# Side-chain swaps in a minibinder against Helicobacter FabZ

Target, the beta-hydroxyacyl-(acyl-carrier-protein) dehydratase FabZ: MTMDILEIQEYLENRYPFLMIDSILEGEAGKYMVARKNLSINEWYFVGHFPDNPLMPGALQLEAMFNTAALCVMTMPNMKGKKSVISRISNAVFHTSALPGDVLSVRADLLSYKRGVGECKASISCESKCISQVDLTLVIPQDLITLK

Starting binder, 71 residues: GEEFPAAAELDPGENKILEPIVSRILYLAKALSDDNKDVFRSFMQWADSLIKHYGVKLSPSTRELYRALKQ

Structure prediction before any mutation:
Amino acid sequence: MTMDILEIQEYLENRYPFLMIDSILEGEAGKYMVARKNLSINEWYFVGHFPDNPLMPGALQLEAMFNTAALCVMTMPNMKGKKSVISRISNAVFHTSALPGDVLSVRADLLSYKRGVGECKASISCESKCISQVDLTLVIPQDLITLK
Amino acid sequence: GEEFPAAAELDPGENKILEPIVSRILYLAKALSDDNKDVFRSFMQWADSLIKHYGVKLSPSTRELYRALKQ
């Protein structure tokens, strides 16, 4: 499946400055998503991060990976309109810098989803180089309350 | 004006944008597992930079989280 930013906003409640992905290039609901993030020199955080050495902050790379991982869950049947939150971040590694002018590929794989808890692997790459990677535990609070 | 003015000159509109960003960085830092110490330090350093150099005024809940993470 592909999604433009308006379609993404139908599934995610996140908005500026925490919606960090521009589109979905490919994906399958409940399995994986590949997003695109175009990194521009005029992104607000480059003014302070860092003077004369613009680098995308690792925290915002995590936010992009979270947006993409959340879409794996939120596009499943009967999930639209629910909220997703990060419960745990593990195995976070930042290999190389993400720079202004980069076109980032943000991939998330949903490994399992059970009783409102999703386990994901996510990564960012640029031109086949791995920028960063993380394991995410997502929680859908509305599905926790409805224990079966 | 300036992109990040001195703390005494930071208006409420600028703080409305920056405070949620600090809050989110701290939340992500809290969510990091113990095996990500270098990443945790990097996130705390960026949060400190925003607070100190740009004069971000934290909400009570953000301040509580910040204090808990700094120990």

The site is largely hydrophobic, edged by a strand whose backbone offers hydrogen bonds. The binder's first helix runs from the target's Pro17 and Phe18 to that strand, at Ile86 through Ser90, and binder Arg24 forms a salt bridge with target Glu63. The second helix covers the target's Trp44, His49, Pro57 through Leu60, Leu62 and Phe94.

All structures and effects here are model predictions, untested by experiment. Each step applies one or more swaps to the working design, the best binder so far.

## Step 1: Glu3Ile/Leu32Phe

The binder with Glu3Ile/Leu32Phe is a much weaker predicted hit than the starting design, and cannot be placed reliably on the target. Binder Glu3 has no lasting contact, whereas Leu32 rests on target Ile89. A phenyl ring may be too bulky there, though the swaps are not separated. Both are dropped.

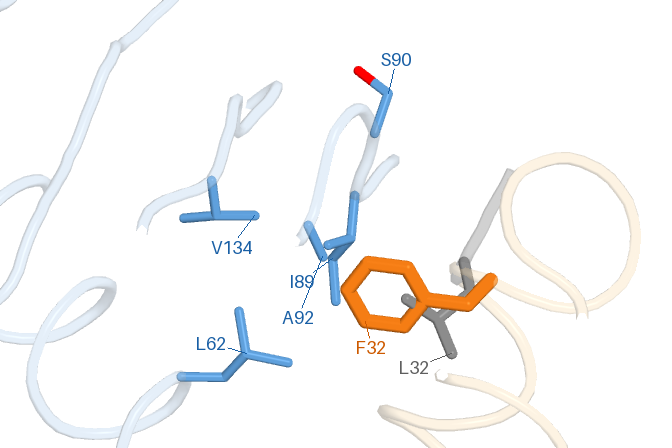
Leu32Phe, laid onto the earlier pose, near target Leu62, Ile89 and Ala92, with the old side chain gray, the new one orange and target residues blue. Each close-up shows one of several predicted models, with close polar atoms joined by dashes; some don't hold up in repeat predictions, and the text doesn't count them.

## Step 2: Ala31Trp

Our model estimates that Ala31Trp diminishes binding. Like alanine, tryptophan touches target Ile89 and shares a backbone hydrogen bond with it, and it also reaches Ser87. The added contact does not help, perhaps because a large, rigid ring fits awkwardly against the strand. Alanine stays.

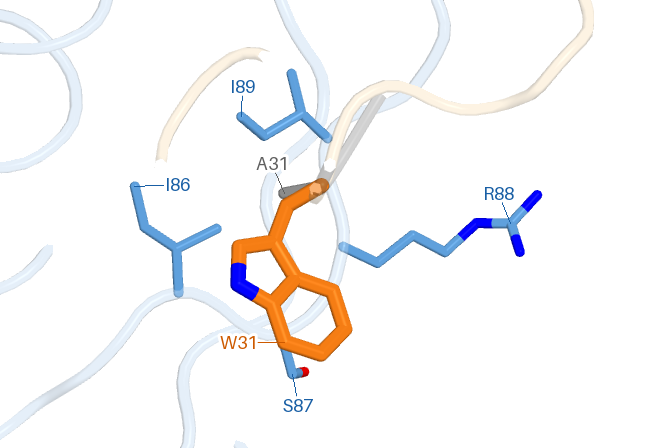
Ala31Trp beside target Ile86, Ser87, Arg88 and Ile89.

## Step 3: Ile25Tyr/Trp46Ile

Modeled next is Ile25Tyr/Trp46Ile, which appears to impair binding severely, leaving no trustworthy pose. Binder Ile25 only grazes target Ala59, but Trp46 spans the target's Trp44, His49, Pro57, Ala59 and Leu60. Isoleucine probably cannot cover that surface, and the larger tyrosine may add crowding. Neither is kept.

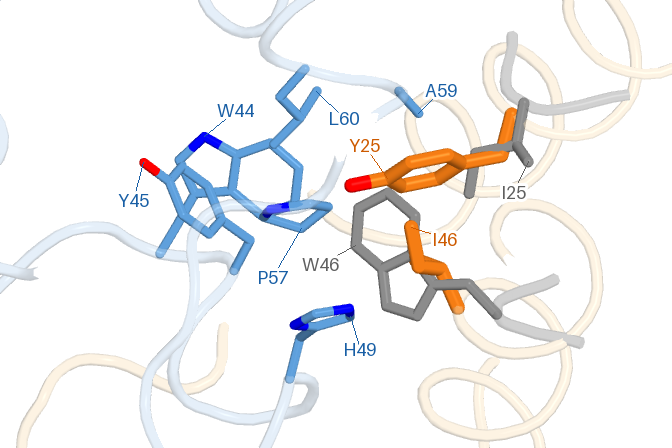
Ile25Tyr/Trp46Ile with target Trp44, His49, Pro57, Ala59 and Leu60.

## Step 4: Glu3Ile/Phe4Ser

After Glu3Ile/Phe4Ser, the binder is predicted to hold on about as tightly as the working design, which stays unchanged. Binder Phe4 merely brushes target Gly48, and neither new residue makes a lasting contact. Since Ile3 is tolerated here, Phe32 becomes the likelier cause of the loss in step 1.

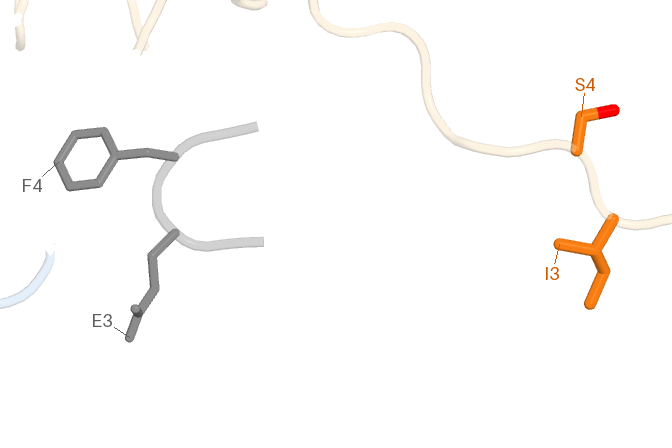
Glu3Ile/Phe4Ser, with the old binder laid onto the new pose and no target residue near enough to draw.

## Step 5: Ala31Leu

Ala31Leu yields a binder expected to grip the target more firmly. Leucine keeps alanine's packing and backbone bond with target Ile89 while adding Ile86 and Ser87. Elsewhere, binder Leu18, Leu28 and Asn36 settle against target Trp44, Leu62 and Ala92, respectively. A flexible, medium-sized hydrophobic side chain seems to suit this strand better than alanine or tryptophan. Leu31 enters the working design.

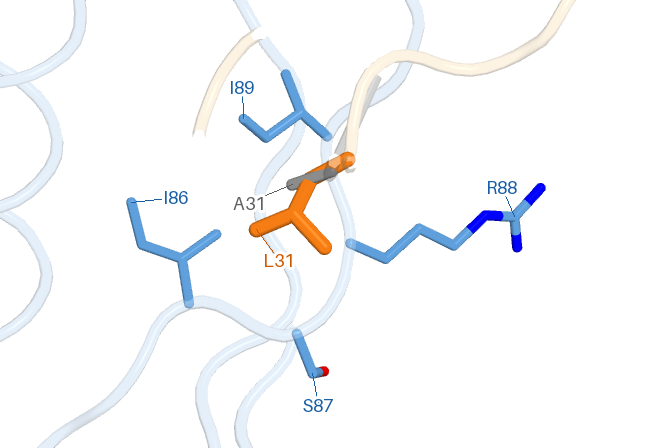
Ala31Leu beside target Ile86, Ser87, Arg88 and Ile89.

## Step 6: Ser33Lys/His53Arg

Modeling suggests that the binder gains affinity with Ser33Lys/His53Arg. Arg53 reaches target Gly48, where histidine had no steady contact. Lys33 gives up serine's contact with target Ser90 and its backbone bond to Ile89.

The binder also rearranges along the strand. Its Leu28 loses contact with target Ile89, Leu31 its backbone bond to Ile89, and Asn36 a bond to Asn91, while Asp35 now touches target Ser90 and bonds to the backbone of Asn91 and Ala92. Either swap could drive the gain, and both carry forward.

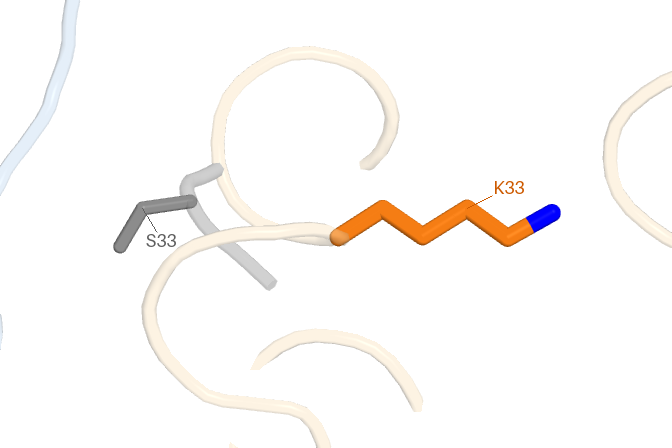
Ser33Lys, with the old binder laid onto the new pose and no target residue near enough to draw.

## Step 7: Leu31Lys/Val39Tyr

The binder with Leu31Lys/Val39Tyr is a far weaker predicted hit than the working design. Lys31 bonds to the backbone of target Ser87 but loses Ile86. Tyr39 extends valine's contact with target Phe94 to Ala92 and Val93, and bonds to Phe94's backbone. However, binder Leu18 leaves target Trp44, and binder Asn36 loses its bond to Ala92. The new hydrogen bonds may not repay a charge among hydrophobic residues or the added bulk. Both swaps are discarded.

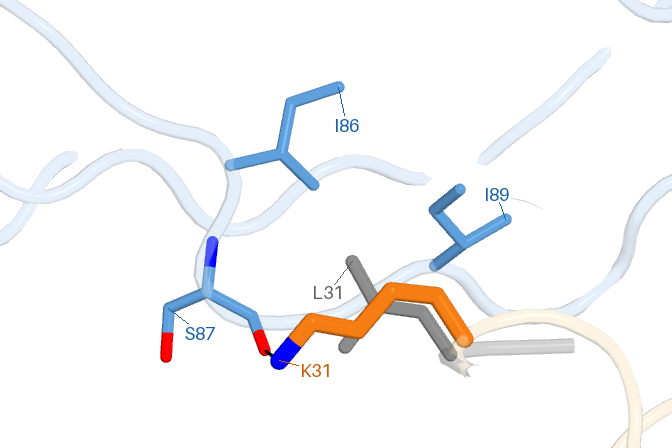
Leu31Lys with target Ile86, Ser87 and Ile89.

## Step 8: Ile21Val/Leu50Trp

Our model estimates that Ile21Val/Leu50Trp reduces binding. Val21 still meets target Pro17, Phe18 and Trp44, and Trp50, like leucine, lies on Trp44. Yet binder Leu18 and Trp46 both lose that target residue, Trp46 picks up target Tyr45, and binder Arg53 leaves Gly48. The larger ring may displace its neighbors. The pair is set aside.

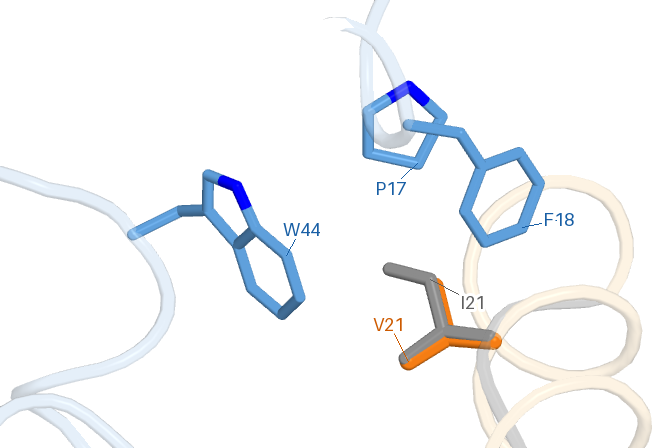
Ile21Val against target Pro17, Phe18 and Trp44.

## Step 9: Leu18Glu/Tyr27Leu

The pair Leu18Glu/Tyr27Leu appears in the model to leave binding essentially unaffected. Binder position 18 loses target Trp44, and position 27 loses its hydrogen bond to the backbone of target Ile86. Binder Leu50 and Arg53 also disengage, while Trp46 gains target Tyr45. The lost contacts may be dispensable or offset. The working design stands.

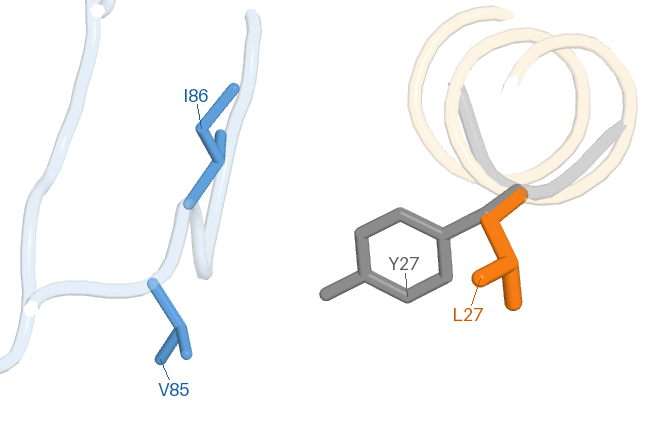
Tyr27Leu near target Val85 and Ile86.

## Step 10: Tyr54Leu

After Tyr54Leu, the binder is predicted to hold on far more loosely. Tyrosine only skims target Val47, and leucine makes no steady contact. Binder Leu50 and Arg53 lose target Trp44 and Gly48, but the same losses were tolerated in step 9, so contacts do not explain the drop. Tyr54 may support the binder's own fold, and it stays.

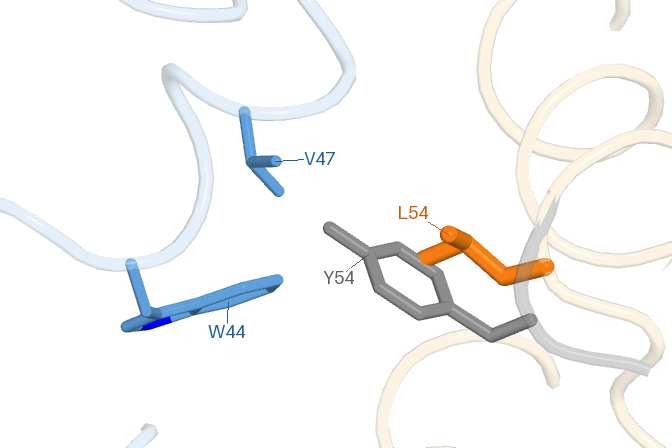
Tyr54Leu near target Trp44 and Val47.

## Step 11: Ile21Phe/Trp46Phe

Ile21Phe/Trp46Phe yields a binder expected to grip much less firmly. Phe21 keeps isoleucine's partners and adds target Leu60, while binder Pro20 comes off target Phe18. Phe46 retains target His49, Pro57, Ala59 and Leu60 but no longer reaches Trp44. Crowding at 21, poorer coverage at 46, or both could be responsible. Neither swap is retained.

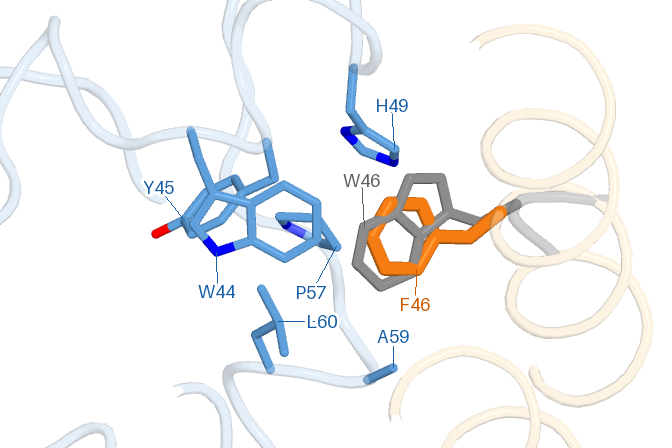
Trp46Phe with target Trp44, His49, Pro57, Ala59 and Leu60.

## Step 12: Asp35Asn/Phe43Tyr

Modeling suggests a large loss of affinity upon Asp35Asn/Phe43Tyr, with no dependable pose. In the working design, Asp35 bonds to the target's backbone, and Phe43 sits among target Gly58, Ala59, Leu62 and Phe94. That nonpolar pocket may poorly accommodate a hydroxyl, although removing the charge at 35 could also matter. Both swaps are dropped.

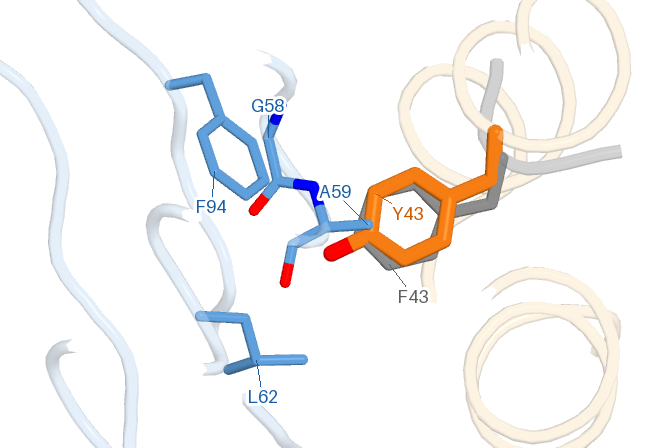
Phe43Tyr with target Gly58, Ala59, Leu62 and Phe94.

## Step 13: Ile17Val/Leu32Ile

The binder with Ile17Val/Leu32Ile is a predicted hit comparable to the working design. Val17 loses a faint contact with target Tyr16, while Ile32 keeps target Ile89 and adds Ala92. Position 32 seems to accept another aliphatic residue of the same size. With no clear gain, neither is adopted.

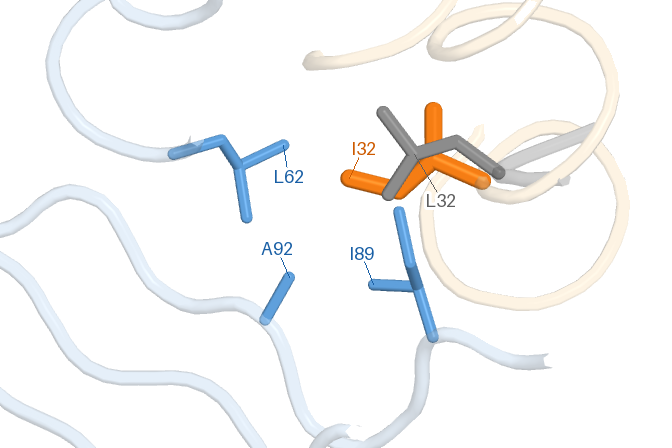
Leu32Ile near target Leu62, Ile89 and Ala92.

## Step 14: Ile21Val/Asp35Glu

Our model estimates that Ile21Val/Asp35Glu boosts binding. Val21 preserves the contacts with target Pro17, Phe18 and Trp44. Glu35 still touches target Ser90 but lacks aspartate's bonds to the backbone of Asn91 and Ala92. The contacts do not explain the gain, though glutamate generally favors helices more than aspartate does. Both swaps join the working design, and valine's presence here points to Trp50 as the likelier problem in step 8.

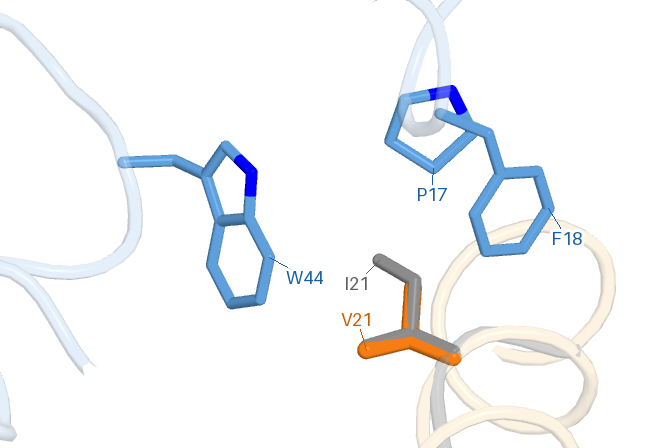
Ile21Val against target Pro17, Phe18 and Trp44.

## Step 15: Leu28Gln

Modeled alone, Leu28Gln appears to impair binding. Leucine lightly touches target Ala59, Leu62, Glu63, Ile86 and Ile89. Glutamine presses on Ala59 and Leu62 and hydrogen-bonds to Glu63 and the backbone of Ala59, while binder Ile25 gains Ala59. Stripping water from an amide in this mostly hydrophobic spot probably costs more than those bonds return. Leucine stays.

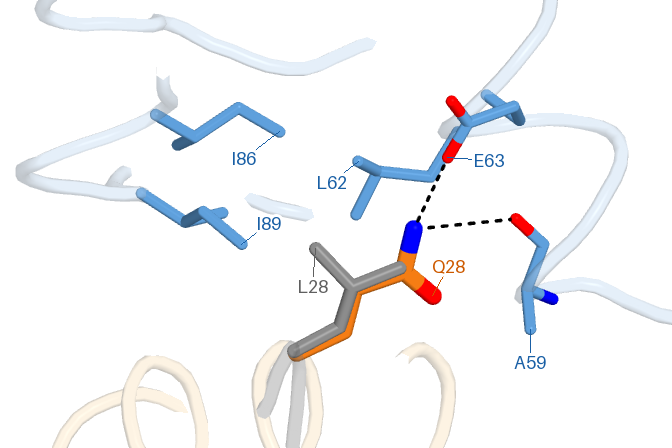
Leu28Gln among target Ala59, Leu62, Glu63, Ile86 and Ile89.

## Step 16: Ala6Pro/Leu28Gln

After Ala6Pro/Leu28Gln, the binder is predicted to hold on more loosely than the working design. Binder position 6 has no lasting contact before or after. Gln28 again touches target Leu62 and bonds to Glu63, now without Ala59. Given step 15, glutamine is the probable cause, and the pair is discarded.

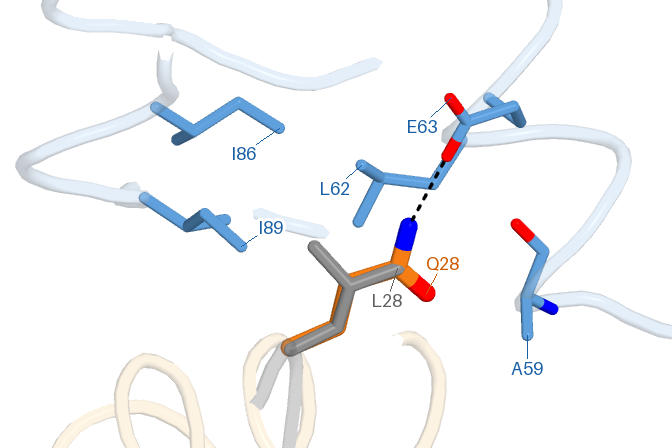
Leu28Gln among target Ala59, Leu62, Glu63, Ile86 and Ile89.

## Step 17: Leu31Glu/Phe43Ile

Leu31Glu/Phe43Ile yields a binder expected to grip far less firmly, and its placement is uncertain. Glutamate replaces the leucine lying on target Ile86 and Ile89, and isoleucine replaces the ring that reaches target Leu62 and Phe94. Either a misplaced charge or an underfilled pocket could account for the loss. Neither swap is kept.

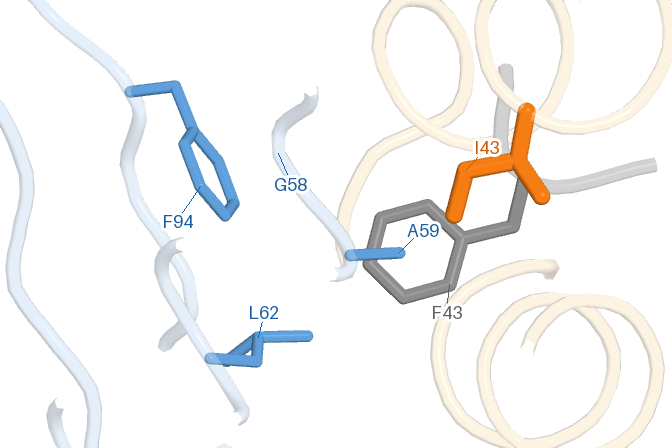
Phe43Ile with target Gly58, Ala59, Leu62 and Phe94.

## Step 18: Glu2Leu/Trp46Glu

Modeling suggests that the binder loses affinity with Glu2Leu/Trp46Glu. Binder position 2 has no steady contact either way. Glu46 keeps target Pro57 and bonds to the backbone of Gly58 and Ala59, but gives up tryptophan's broad packing. Binder Ile25, Leu28 and Tyr54 gain target Ala59, Ile89 and Val47, respectively, while Leu50 loses Trp44. The new contacts may only partly replace the ring. Both swaps are dropped.

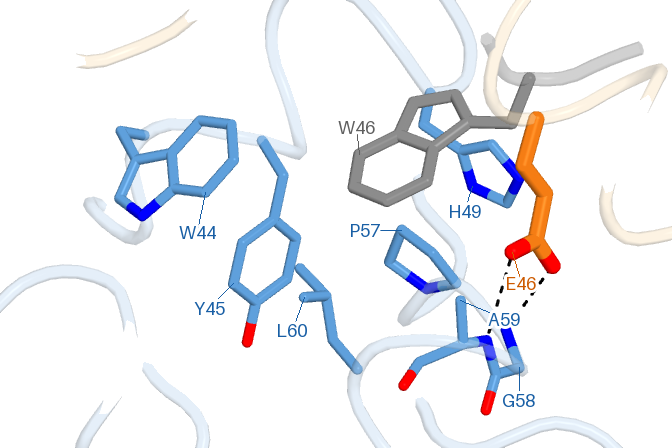
Trp46Glu with target Trp44, His49, Pro57, Gly58, Ala59 and Leu60.

## What FabZ wants from a binder

The best design comes from step 14 and carries Ile21Val/Ala31Leu/Ser33Lys/Asp35Glu/His53Arg. It has a confidently modeled interface and is predicted to bind far better than the start.

Final binder: GEEFPAAAELDPGENKILEPVVSRILYLAKLLKDENKDVFRSFMQWADSLIKRYGVKLSPSTRELYRALKQ

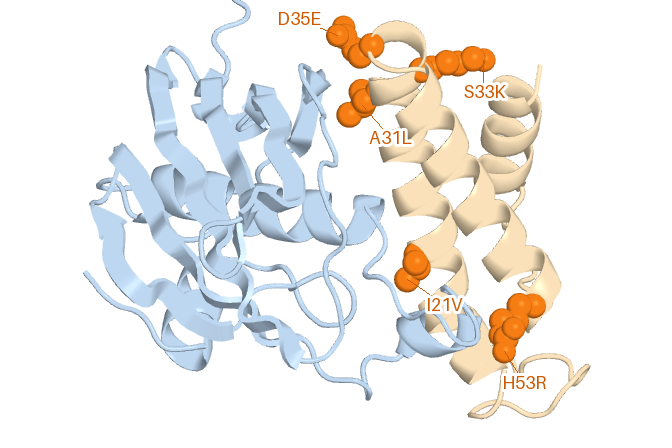
The final complex, with the target pale blue, the binder pale orange and side chains that differ from the start as orange spheres.

The predictions favor an aromatic core on the binder: Phe43 against target Gly58, Ala59, Leu62 and Phe94, and Trp46 across target Trp44, His49, Pro57, Ala59 and Leu60. Every variant replacing either fares worse, though always alongside another swap. Binder Tyr54 also matters, despite its slight contact.

Around that core, they favor modest aliphatic side chains on the binder: valine or isoleucine at 21 against target Pro17 and Phe18, leucine at 28, leucine at 31 over target Ile86 and Ile89, and leucine or isoleucine at 32. Binder Lys33 with Arg53, and Glu35 with Val21, are supported only as pairs. The salt bridge from binder Arg24 to target Glu63 persists but is never varied.

The predictions argue against tryptophan at binder position 31 and glutamine at 28. Less directly, they disfavor charge at 31 and larger rings at 21, 32, 39 and 50. Above all, they discourage trading well-fitted hydrophobic packing for extra hydrogen bonds.